# Reading a nanobody's grip on Sigma-70 region 2

The target is region 2 of a bacterial Sigma-70 protein, the family that guides RNA polymerase to promoters; the chain used here may be just one domain of it. The binder is a nanobody, a single antibody domain that makes contact mainly through three loops: CDR1, CDR2 and CDR3.

Target sequence: MTWDTVALIGRAHQGDKEARDILFHENTGLIYSVAHRFLGRGAEMEDLFQIGSIGLLKAVDKFDLSYDVKFSTYAVPMIAGEIKRFLRDDGMLKVSRSIKRKSISHL

Starting binder sequence: QVQLQESGGGLVEAGGSLRLSCLGSGLTSSIVVTGWFRQAPGKEREFVASITLETGATNYADSVKGRFTISRDNAKNTVYLQMSSLKPEDTAVYYCAGAPLGRPDVWGQGTQVTVSS

A model of the two together, with the target as the first chain:
């Protein structure tokens, strides 16, 4: 794990919104990588990205610097879990419209 | 403003032990995480260990796990790196780094550790 990631996590957990935003944006590639596996099941990439963003933000908020794993190893299951839950439990049309703006703009 | 100063480096035989200190001065109460890094000649700086100052939670690079221990004494504004079972591969300049809340990262000037075989 790099110093930049360690420092950003520590600051984000103490309420630094800029650090939280940087962590999110530097790791959006994880969302796309995971979401690609779920294409063709009735949801568009934009929708899967918005749902996966919830998982990434949870990973940022919950990752403990004492964990013996890379941040990406922790975050990927959390992103996938949100997408799987969305596809199983709720109609894709209902969720995508409501989540998109709040997840990104709250930074 | 926060300043960091490393000390405790030196020459040690393989298998030996050494304790590094990182003394903070200035507005040290704002530091949320302190870490140790090292840079050998011709190599990139690499992570060694970190500690969250409020909780004491620690993280270590795989190459030092079980041999190095990071600790803190918040009352003295000091973070330590206890190094044991040292190897020639541990030879590097060791840097202390801090992440102050709402301010840029701070780095010490470094302390040389040389492990002879």
């Amino acid at each position: 794990m790099t110093w930049d990631t360690v420092a950003l996590i520590g600051r984000a957990h103490q309420g630094d919104k800029e650090a939280r935003d940087i962590l999110f944006h530097e790791n959006t590639g994880l969302i796309y990588s995971v979401a690609h596996r779920f294409l063709g099941r009735g949801a568009e990439m934009e929708d899967l990205f918005q749902i996966g963003s919830i998982g990434l933000l949870k990973a940022v908020d919950k990752f403990d610097l004492s964990y013996d794993v890379k941040f990406s190893t922790y975050a990927v299951p959390m992103i996938a879990g949100e997408i799987k839950r969305f596809l199983r439990d709720d109609g894709m049309l209902k969720v995508s419209r409501s989540i998109k703006r709040k997840s990104i703009s709250h930074l | 403003q926060v300043q960091l100063q490393e000390s405790g480096g030196g020459l040690v035989e393989a298998g030996g032990s050494l304790r590094l200190s990182c003394l903070g001065s200035g507005l040290t109460s704002s530091i949320v995480v302190t870490g140790w890094f090292r840079q050998a000649p011709g190599k990139e700086r690499e992570f060694v260990a970190s500690i969250t100052l409020e909780t004491g939670a620690t993280n270590y690079a795989d190459s030092v796990k079980g041999r190095f221990t990071i600790s803190r004494d918040n009352a003295k504004n000091t973070v330590y790196l206890q190094m044991s079972s040292l190897k020639p591969e541990d030879t590097a300049v060791y840097y202390c780094a801090g992440a102050p809340l709402g301010r840029p990262d701070v780095w010490g000037q470094g302390t040389q550790v040389t492990v002879s075989s």

Every structure and every verdict below is computed; no experiment backs them, so whether any of these designs really binds is unknown. Residues are numbered sequentially along each chain.

## How the starting design sits

The nanobody leans on the target's first helix and on a small patch around target L65. In CDR1, binder V32 rests on target G10, R11 and Q14, while V33 touches L65. In CDR2, E54 hydrogen-bonds to Q14, and N59 reaches the L65 patch. CDR3 covers target W3 and R11: A97 and A99 lie against W3, L101 sits on R11 and Q14, and D105 both hydrogen-bonds to W3 and forms a salt bridge with R11. This design is the first incumbent. Each round tries substitutions on the incumbent, which changes only when a variant is predicted to be better.

## CDR2 and the tip of CDR3

Q: The first round combines A57V in CDR2 with L101I in CDR3. A57 comes only loosely near target D64 and S66; L101 packs against R11 and Q14. Describe the binding consequence.

A: Improvement, as predicted, and this variant becomes the incumbent. V57 now packs on target L65 and S66, and I101 rests on Q14 and D16. Binder V33 also shifts from L65 to V6. A likely reason is the extra greasy surface at 57, though the two substitutions were not separated.

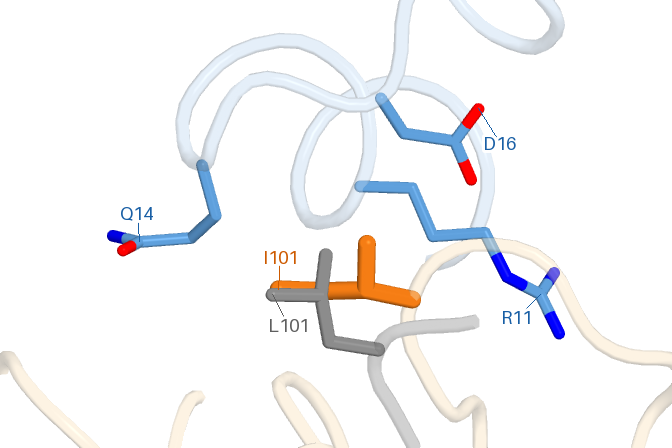
Close-up of L101I near target R11, Q14 and D16, with the old side chain gray, the new one orange and the target's residues blue. These views use one predicted model apiece and draw its polar contacts as dashes; the text follows the consensus of the predictions, so the two can differ.

Q: Next come S50Y and E54Y, both in CDR2. S50 packs on target W3, and E54 hydrogen-bonds to Q14. Would this pair hurt how the binder sticks to the target?

A: No, the prediction shows no real effect, and the incumbent stays. Y50 packs on W3 and V6, while Y54 lies on Q14 without the old hydrogen bond. Perhaps the added aromatic contact and the lost polar one roughly cancel.

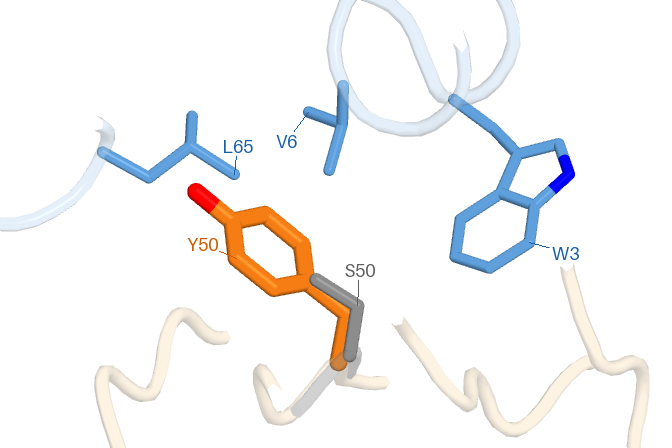
Close-up of S50Y with target W3, V6 and L65.

## Around target W3 and Q14

Q: Suppose we introduce V32N and G35W in CDR1 together with P104W in CDR3. V32 packs on target G10, R11 and Q14; G35 only brushes W3, and P104 only brushes R11. What happens to binding?

A: Predicted binding falls by a large margin, so the incumbent stays. The model no longer places the binder with confidence, which leaves no new contacts to read. Asparagine is polar where valine was greasy, and two tryptophans are a lot of new bulk, but the round cannot say which substitution matters most.

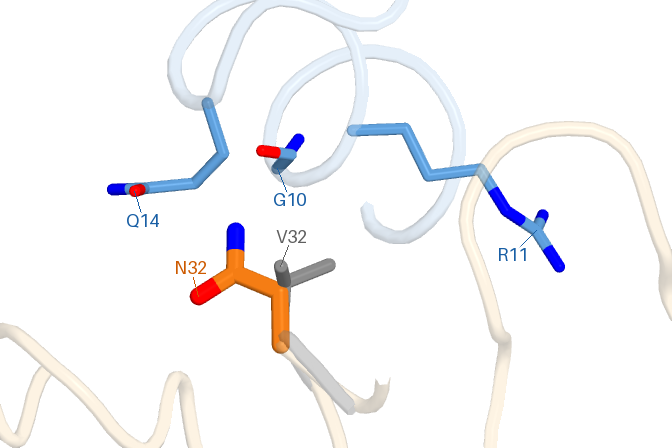
Close-up of V32N laid onto the earlier design's pose, with target G10, R11 and Q14.

Q: Now V33L in CDR1 joins E54T in CDR2. V33 packs on target W3 and V6, and E54 hydrogen-bonds to Q14. Does the pair weaken or strengthen the grip?

A: Neither; the predicted grip is essentially unchanged, and the incumbent stays. L33 keeps W3 and V6 and adds A7, while T54 makes only slight contact with Q14. Leucine's larger greasy side chain may offset the lost hydrogen bond.

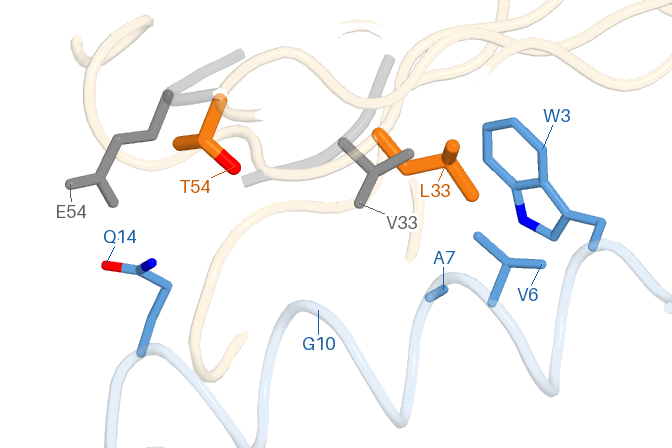
Close-up of V33L and E54T with target W3, V6, A7, G10 and Q14.

Q: This round pairs S50K in CDR2 with I101L in CDR3. S50 packs on target W3; I101 packs on Q14 and D16. What is the consequence for binding?

A: Decline, and the predicted drop is large; the incumbent stays. No trustworthy pose comes out, so the new contacts are unknown. A charged lysine at 50 may sit poorly beside greasy W3 and V6, but I101L changed at the same time and its share cannot be told.

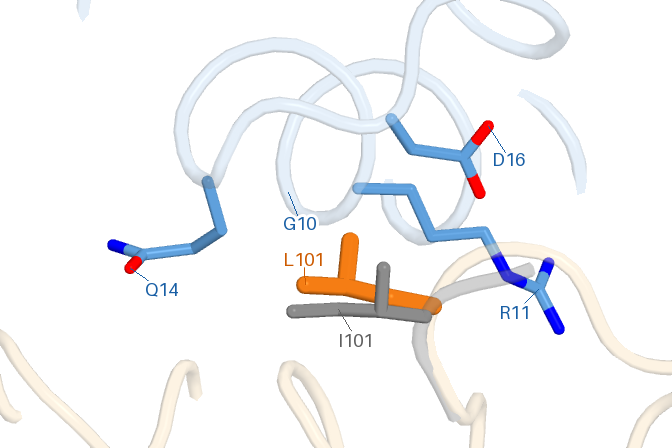
Close-up of I101L laid onto the earlier design's pose, with target G10, R11, Q14 and D16.

## The R11 and D16 neighborhood

Q: Two CDR3 residues change next, through R103K and D105E. The backbone of R103 hydrogen-bonds to target R11. D105 hydrogen-bonds to W3, packs on it, forms a salt bridge with R11, and lies near the like-charged D4. Would these substitutions hurt?

A: Yes, they are predicted to hurt, clearly though not drastically, and the incumbent stays. E105 keeps its bond to W3 but loses the salt bridge, and K103 now makes only a faint contact with R11. Both substitutions preserve charge, so the weaker hold on R11 is the likelier explanation.

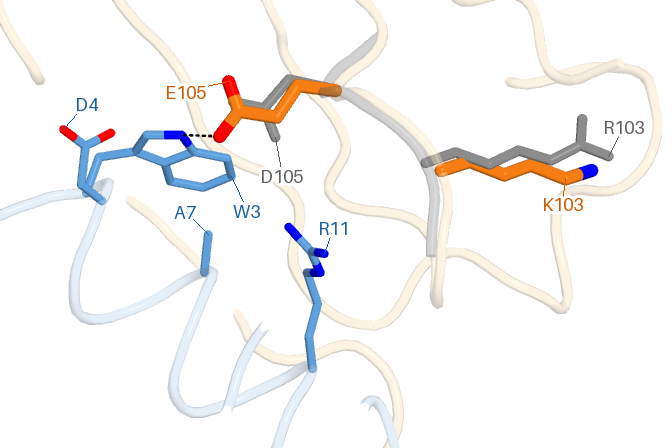
Close-up of D105E and R103K with target W3, D4, A7 and R11.

Q: Consider V33I in CDR1 with I101V in CDR3. V33 packs on target W3 and V6; I101 packs on Q14 and D16. What happens to binding?

A: Predicted binding stays put, and so does the incumbent. I33 keeps its two contacts and adds A7, while V101 holds on to Q14 and D16. These are swaps between similar greasy side chains, which probably explains the small effect.

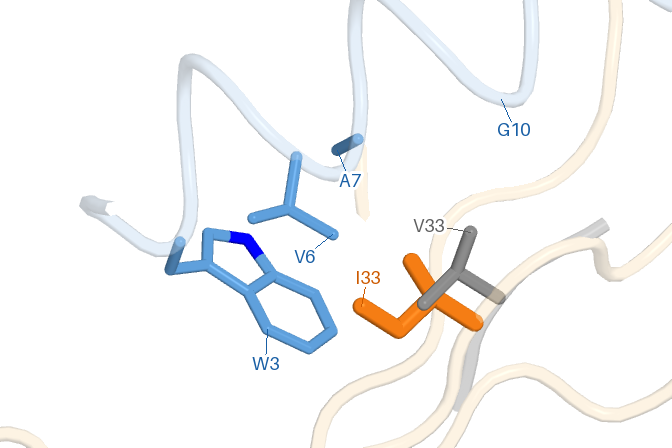
Close-up of V33I with target W3, V6, A7 and G10.

Q: The same stretch of CDR1 now takes V32E and V33Q. V32 packs on target G10, R11 and Q14, and V33 on W3 and V6. Is the grip weakened or strengthened?

A: Weakened, and by a wide margin in the prediction, so the incumbent stays. The binder's placement becomes uncertain. Two neighboring greasy residues turn polar at once, which probably costs the hydrophobic contact with the helix, though neither substitution was tested alone.

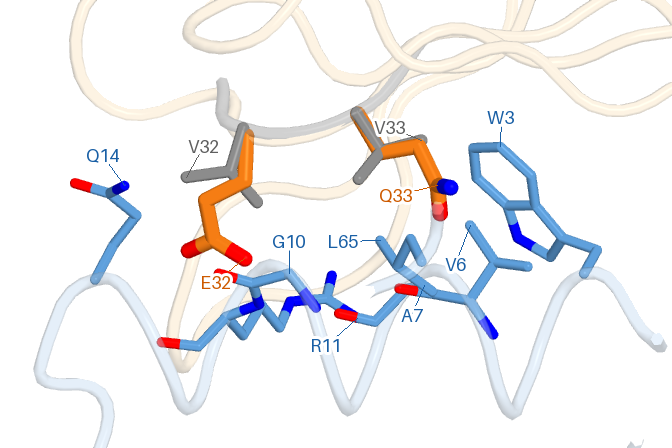
Close-up of V32E and V33Q laid onto the earlier design's pose, with target W3, V6, A7, G10, R11, Q14 and L65.

Q: V57G in CDR2 arrives with P100L in CDR3. V57 packs on target L65 and S66, and the backbone of P100 hydrogen-bonds to R11. A verdict on the binding consequence?

A: Decline, a severe one by prediction, and the incumbent stays. Again there is no reliable pose to inspect. Glycine has no side chain to offer L65, which may account for part of the loss; the effect of P100L is not isolated.

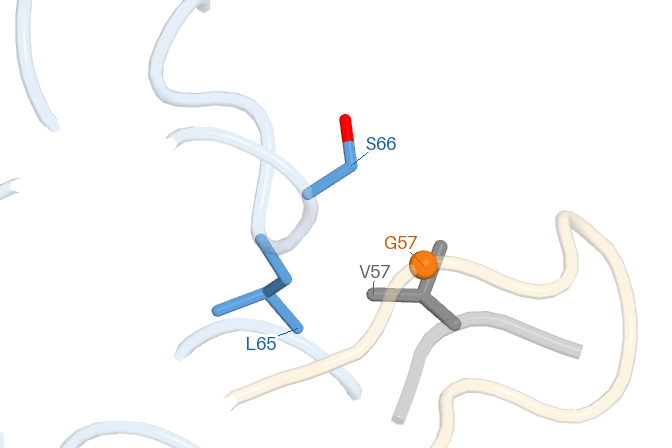
Close-up of V57G with target L65 and S66.

Q: G35S in CDR1 is combined with G102D in CDR3. G35 grazes target W3, while the backbone of G102 hydrogen-bonds to D16. Would this hurt the binder's hold?

A: Yes, it is predicted to hurt badly, and the incumbent stays. The modelled complex is too uncertain to yield contacts. D102 would put a negative charge beside negatively charged D16, a plausible source of repulsion, although G35S may contribute too.

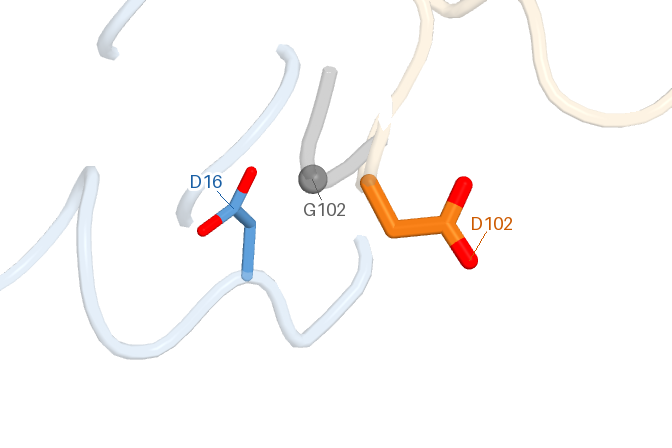
Close-up of G102D laid onto the earlier design's pose, with target D16.

Q: Position 102 changes again, this time as G102V alongside G98K, both in CDR3. G98 barely meets target W3, and the backbone of G102 hydrogen-bonds to D16. What happens to binding?

A: Binding decreases sharply in the prediction, and the incumbent stays. No dependable pose is found. Valine brings a greasy side chain next to charged D16, a poor chemical match, but the new lysine at 98 could equally be involved.

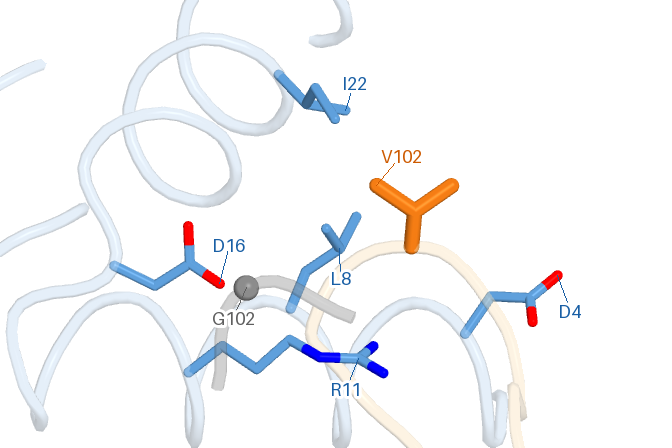
Close-up of G102V laid onto the earlier design's pose, with target D4, L8, R11, D16 and I22.

Q: Three substitutions come together here: V33L in CDR1, S50Y in CDR2 and G102R in CDR3. V33 packs on target W3 and V6, S50 on W3, and the backbone of G102 hydrogen-bonds to D16. Does the trio weaken or strengthen the grip?

A: It strengthens the grip, by prediction, and the variant becomes the incumbent. L33 adds A7; Y50 packs on W3 and V6 and hydrogen-bonds to the backbone of M1. R102 keeps the backbone bond to D16, packs on that residue, and its side chain hydrogen-bonds to the backbone of G15. Arginine's positive charge suits acidic D16, though no single substitution can claim the gain.

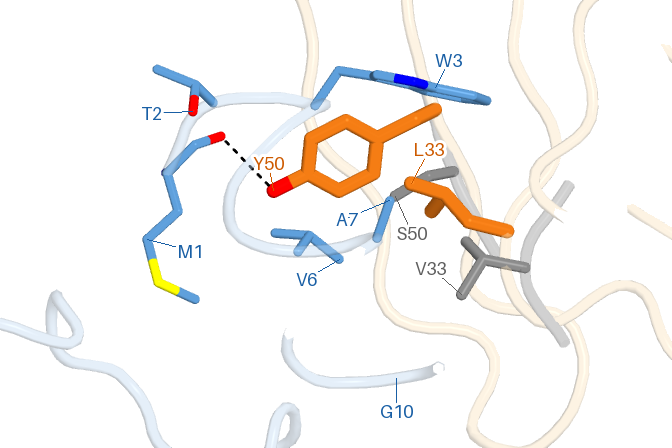
Close-up of V33L and S50Y with target M1, T2, W3, V6, A7 and G10.

## Across the three loops

Q: L33A in CDR1 is tried with T52M in CDR2. L33 packs on target W3, V6 and A7; T52 lightly touches V6 and L65. Describe the consequence.

A: Decline, and a large one in the model's view; the incumbent stays. The pose can no longer be trusted. Alanine is much smaller than leucine and probably leaves W3 and V6 poorly covered, but the contribution of T52M remains unknown.

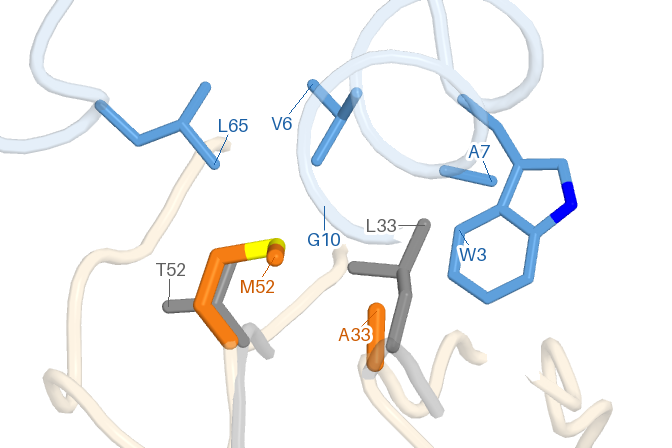
Close-up of L33A and T52M with target W3, V6, A7, G10 and L65.

Q: T34H in CDR1, T52L in CDR2 and I101A in CDR3 form the next set. T34 scarcely reaches target W3, T52 lightly touches V6 and L65, and I101 packs on Q14. Would they hurt binding?

A: Yes, a plain loss is predicted, and the incumbent stays. L52 now packs properly on V6 and L65, and A101 still meets Q14, but E54 loses its hydrogen bond to Q14 and the backbone of R102 loses its bond to D16. Those lost polar contacts may outweigh the greasy gain.

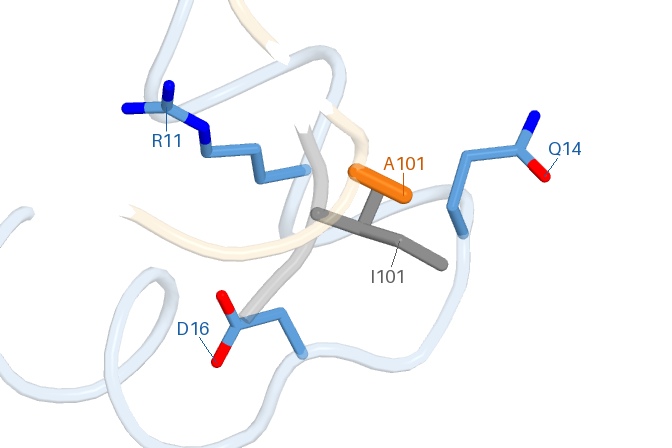
Close-up of I101A with target R11, Q14 and D16.

Q: What happens to binding if T34V in CDR1 is introduced with V57Y in CDR2? T34 is only marginally in touch with target W3; V57 packs on L65 and S66.

A: Predicted binding decreases by a large margin, and the incumbent stays. The binder has no well-defined seat in the model. Tyrosine is far bulkier than valine and may not fit against the L65 patch, though T34V was not tested separately.

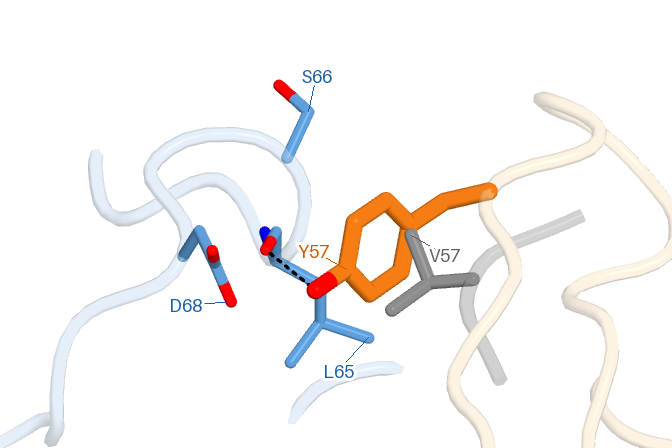
Close-up of V57Y with target L65, S66 and D68.

Q: T55G in CDR2 goes with A97K in CDR3. T55 has no steady contact with the target, and A97 packs on target W3. Is the grip weakened or strengthened?

A: Strengthened, according to the prediction, and this variant becomes the incumbent. K97 still packs on W3, G55 still touches nothing steadily, and E54 moves its hydrogen bond from Q14 to H13. Some other contacts disappear, so the contacts do not clearly explain the gain.

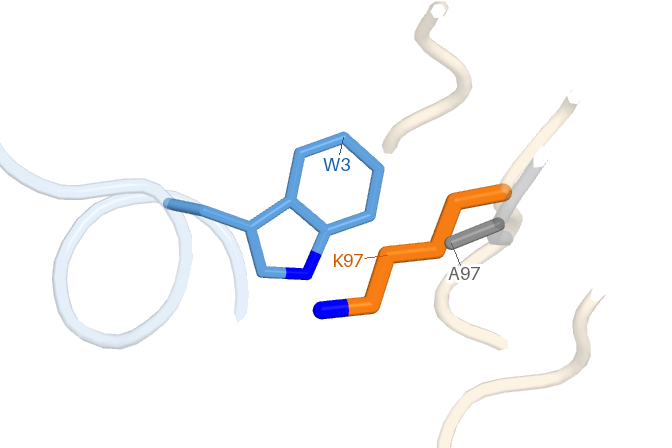
Close-up of A97K with target W3.

Q: P100I and D105E, both in CDR3, follow. The backbone of P100 hydrogen-bonds to target R11; D105 hydrogen-bonds to W3, pairs with R11 in a salt bridge, and sits near D4. The binding consequence?

A: None, or close to it, by prediction; the incumbent stays. E105 keeps W3 but again loses the salt bridge, and I100 only skims R11 and D16. New hydrogen bonds from Y50 and N59 to the backbone of M1 may compensate.

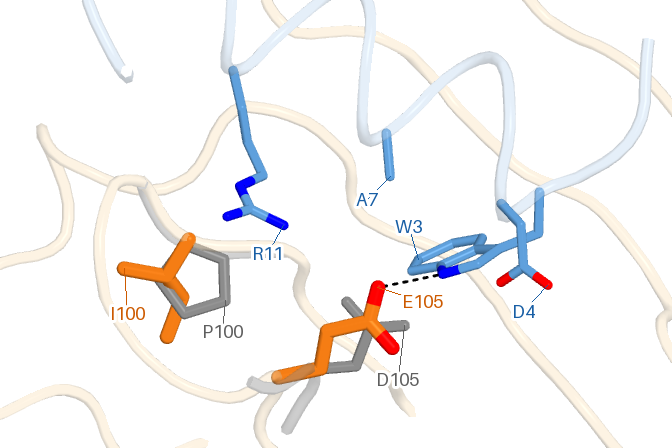
Close-up of D105E and P100I with target W3, D4, A7 and R11.

Q: CDR1 takes V32T and T34I. V32 packs on target G10, R11 and Q14, while T34 only just reaches W3. Would this hurt the hold on the target?

A: Yes, and the predicted damage is large, so the incumbent stays. T32 still packs on G10 and Q14 but loses R11, and I34 touches W3 as faintly as before. Threonine is more polar than valine, yet such a modest change in contacts does not fully explain so big a drop.

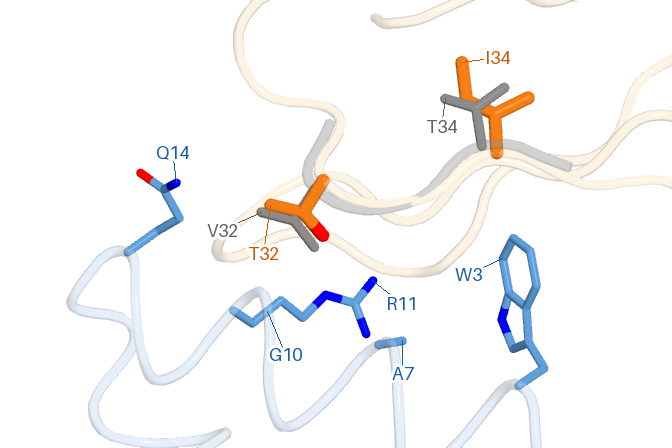
Close-up of V32T and T34I with target W3, A7, G10, R11 and Q14.

Q: Finally, T34W in CDR1 is introduced with E54L in CDR2. T34 has a marginal contact with target W3; E54 hydrogen-bonds to H13 and packs on it. What happens to binding?

A: Binding is predicted to decrease, plainly, and the incumbent stays. W34 gains no firmer contact with W3, and L54 only lightly touches H13 and Q14. Leucine cannot replace glutamate's hydrogen bond, a likely part of the loss.

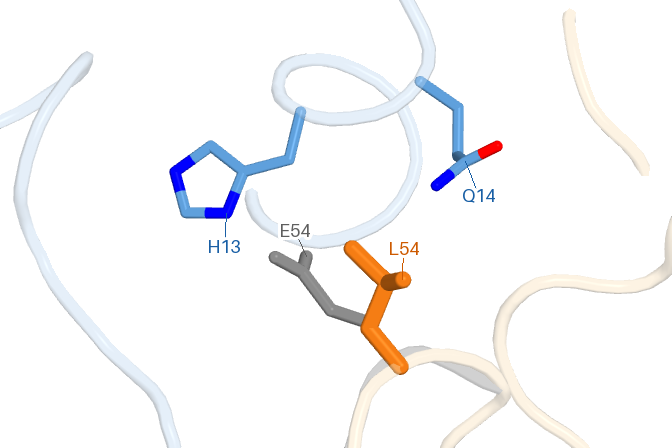
Close-up of E54L with target H13 and Q14.

## The overall best design

The best design is the variant carrying T55G and A97K, built on the two earlier improvements. It differs from the start by V33L, S50Y, T55G, A57V, A97K, L101I and G102R. It is predicted to be far better than the start, with a confidently modelled interface.

Final binder sequence: QVQLQESGGGLVEAGGSLRLSCLGSGLTSSIVLTGWFRQAPGKEREFVAYITLEGGVTNYADSVKGRFTISRDNAKNTVYLQMSSLKPEDTAVYYCKGAPIRRPDVWGQGTQVTVSS

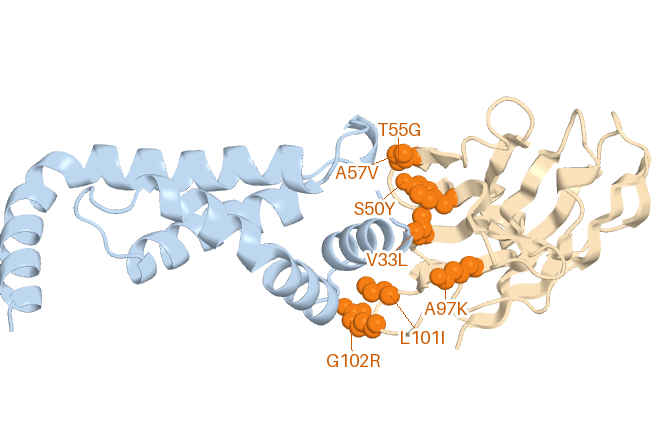
The whole final complex, with the target pale blue, the binder pale orange and the side chains that differ from the start shown as orange spheres.

## What this target wants from a binder

The predictions favor a greasy CDR1 against the target's first helix. At binder position 32, valine faces G10, R11 and Q14, and every polar replacement came with a large predicted loss, always in company. At 33, valine, isoleucine and leucine all serve against W3 and V6, while glutamine and alanine appeared only in failing combinations. Position 34 barely touches the target, yet no round that changed its threonine did well.

In CDR2, a medium-sized greasy residue at 57 seems to suit L65 and S66: valine is favored, while glycine and tyrosine each came with large losses. Tyrosine at 50 is acceptable against W3 and V6; lysine there is doubtful. Glutamate at 54 gives a useful hydrogen bond to Q14 or H13, though its replacements ranged from neutral to harmful.

In CDR3, arginine at 102 looks well matched to acidic D16, and aspartate or valine there looks risky. Position 101 favors a branched greasy residue, with isoleucine and valine performing alike. Aspartate at 105 reaches both W3 and R11; glutamate loses the salt bridge, but that loss was harmful in one pairing and neutral in another. Lysine at 97 is compatible with W3, for reasons the contacts leave open.

Above all, the predictions advise against polar residues at 32 and 33, negative charge beside D16, and a side chain at 57 that is either missing or oversized. Most substitutions were tested together, so these are well-founded guesses rather than rules.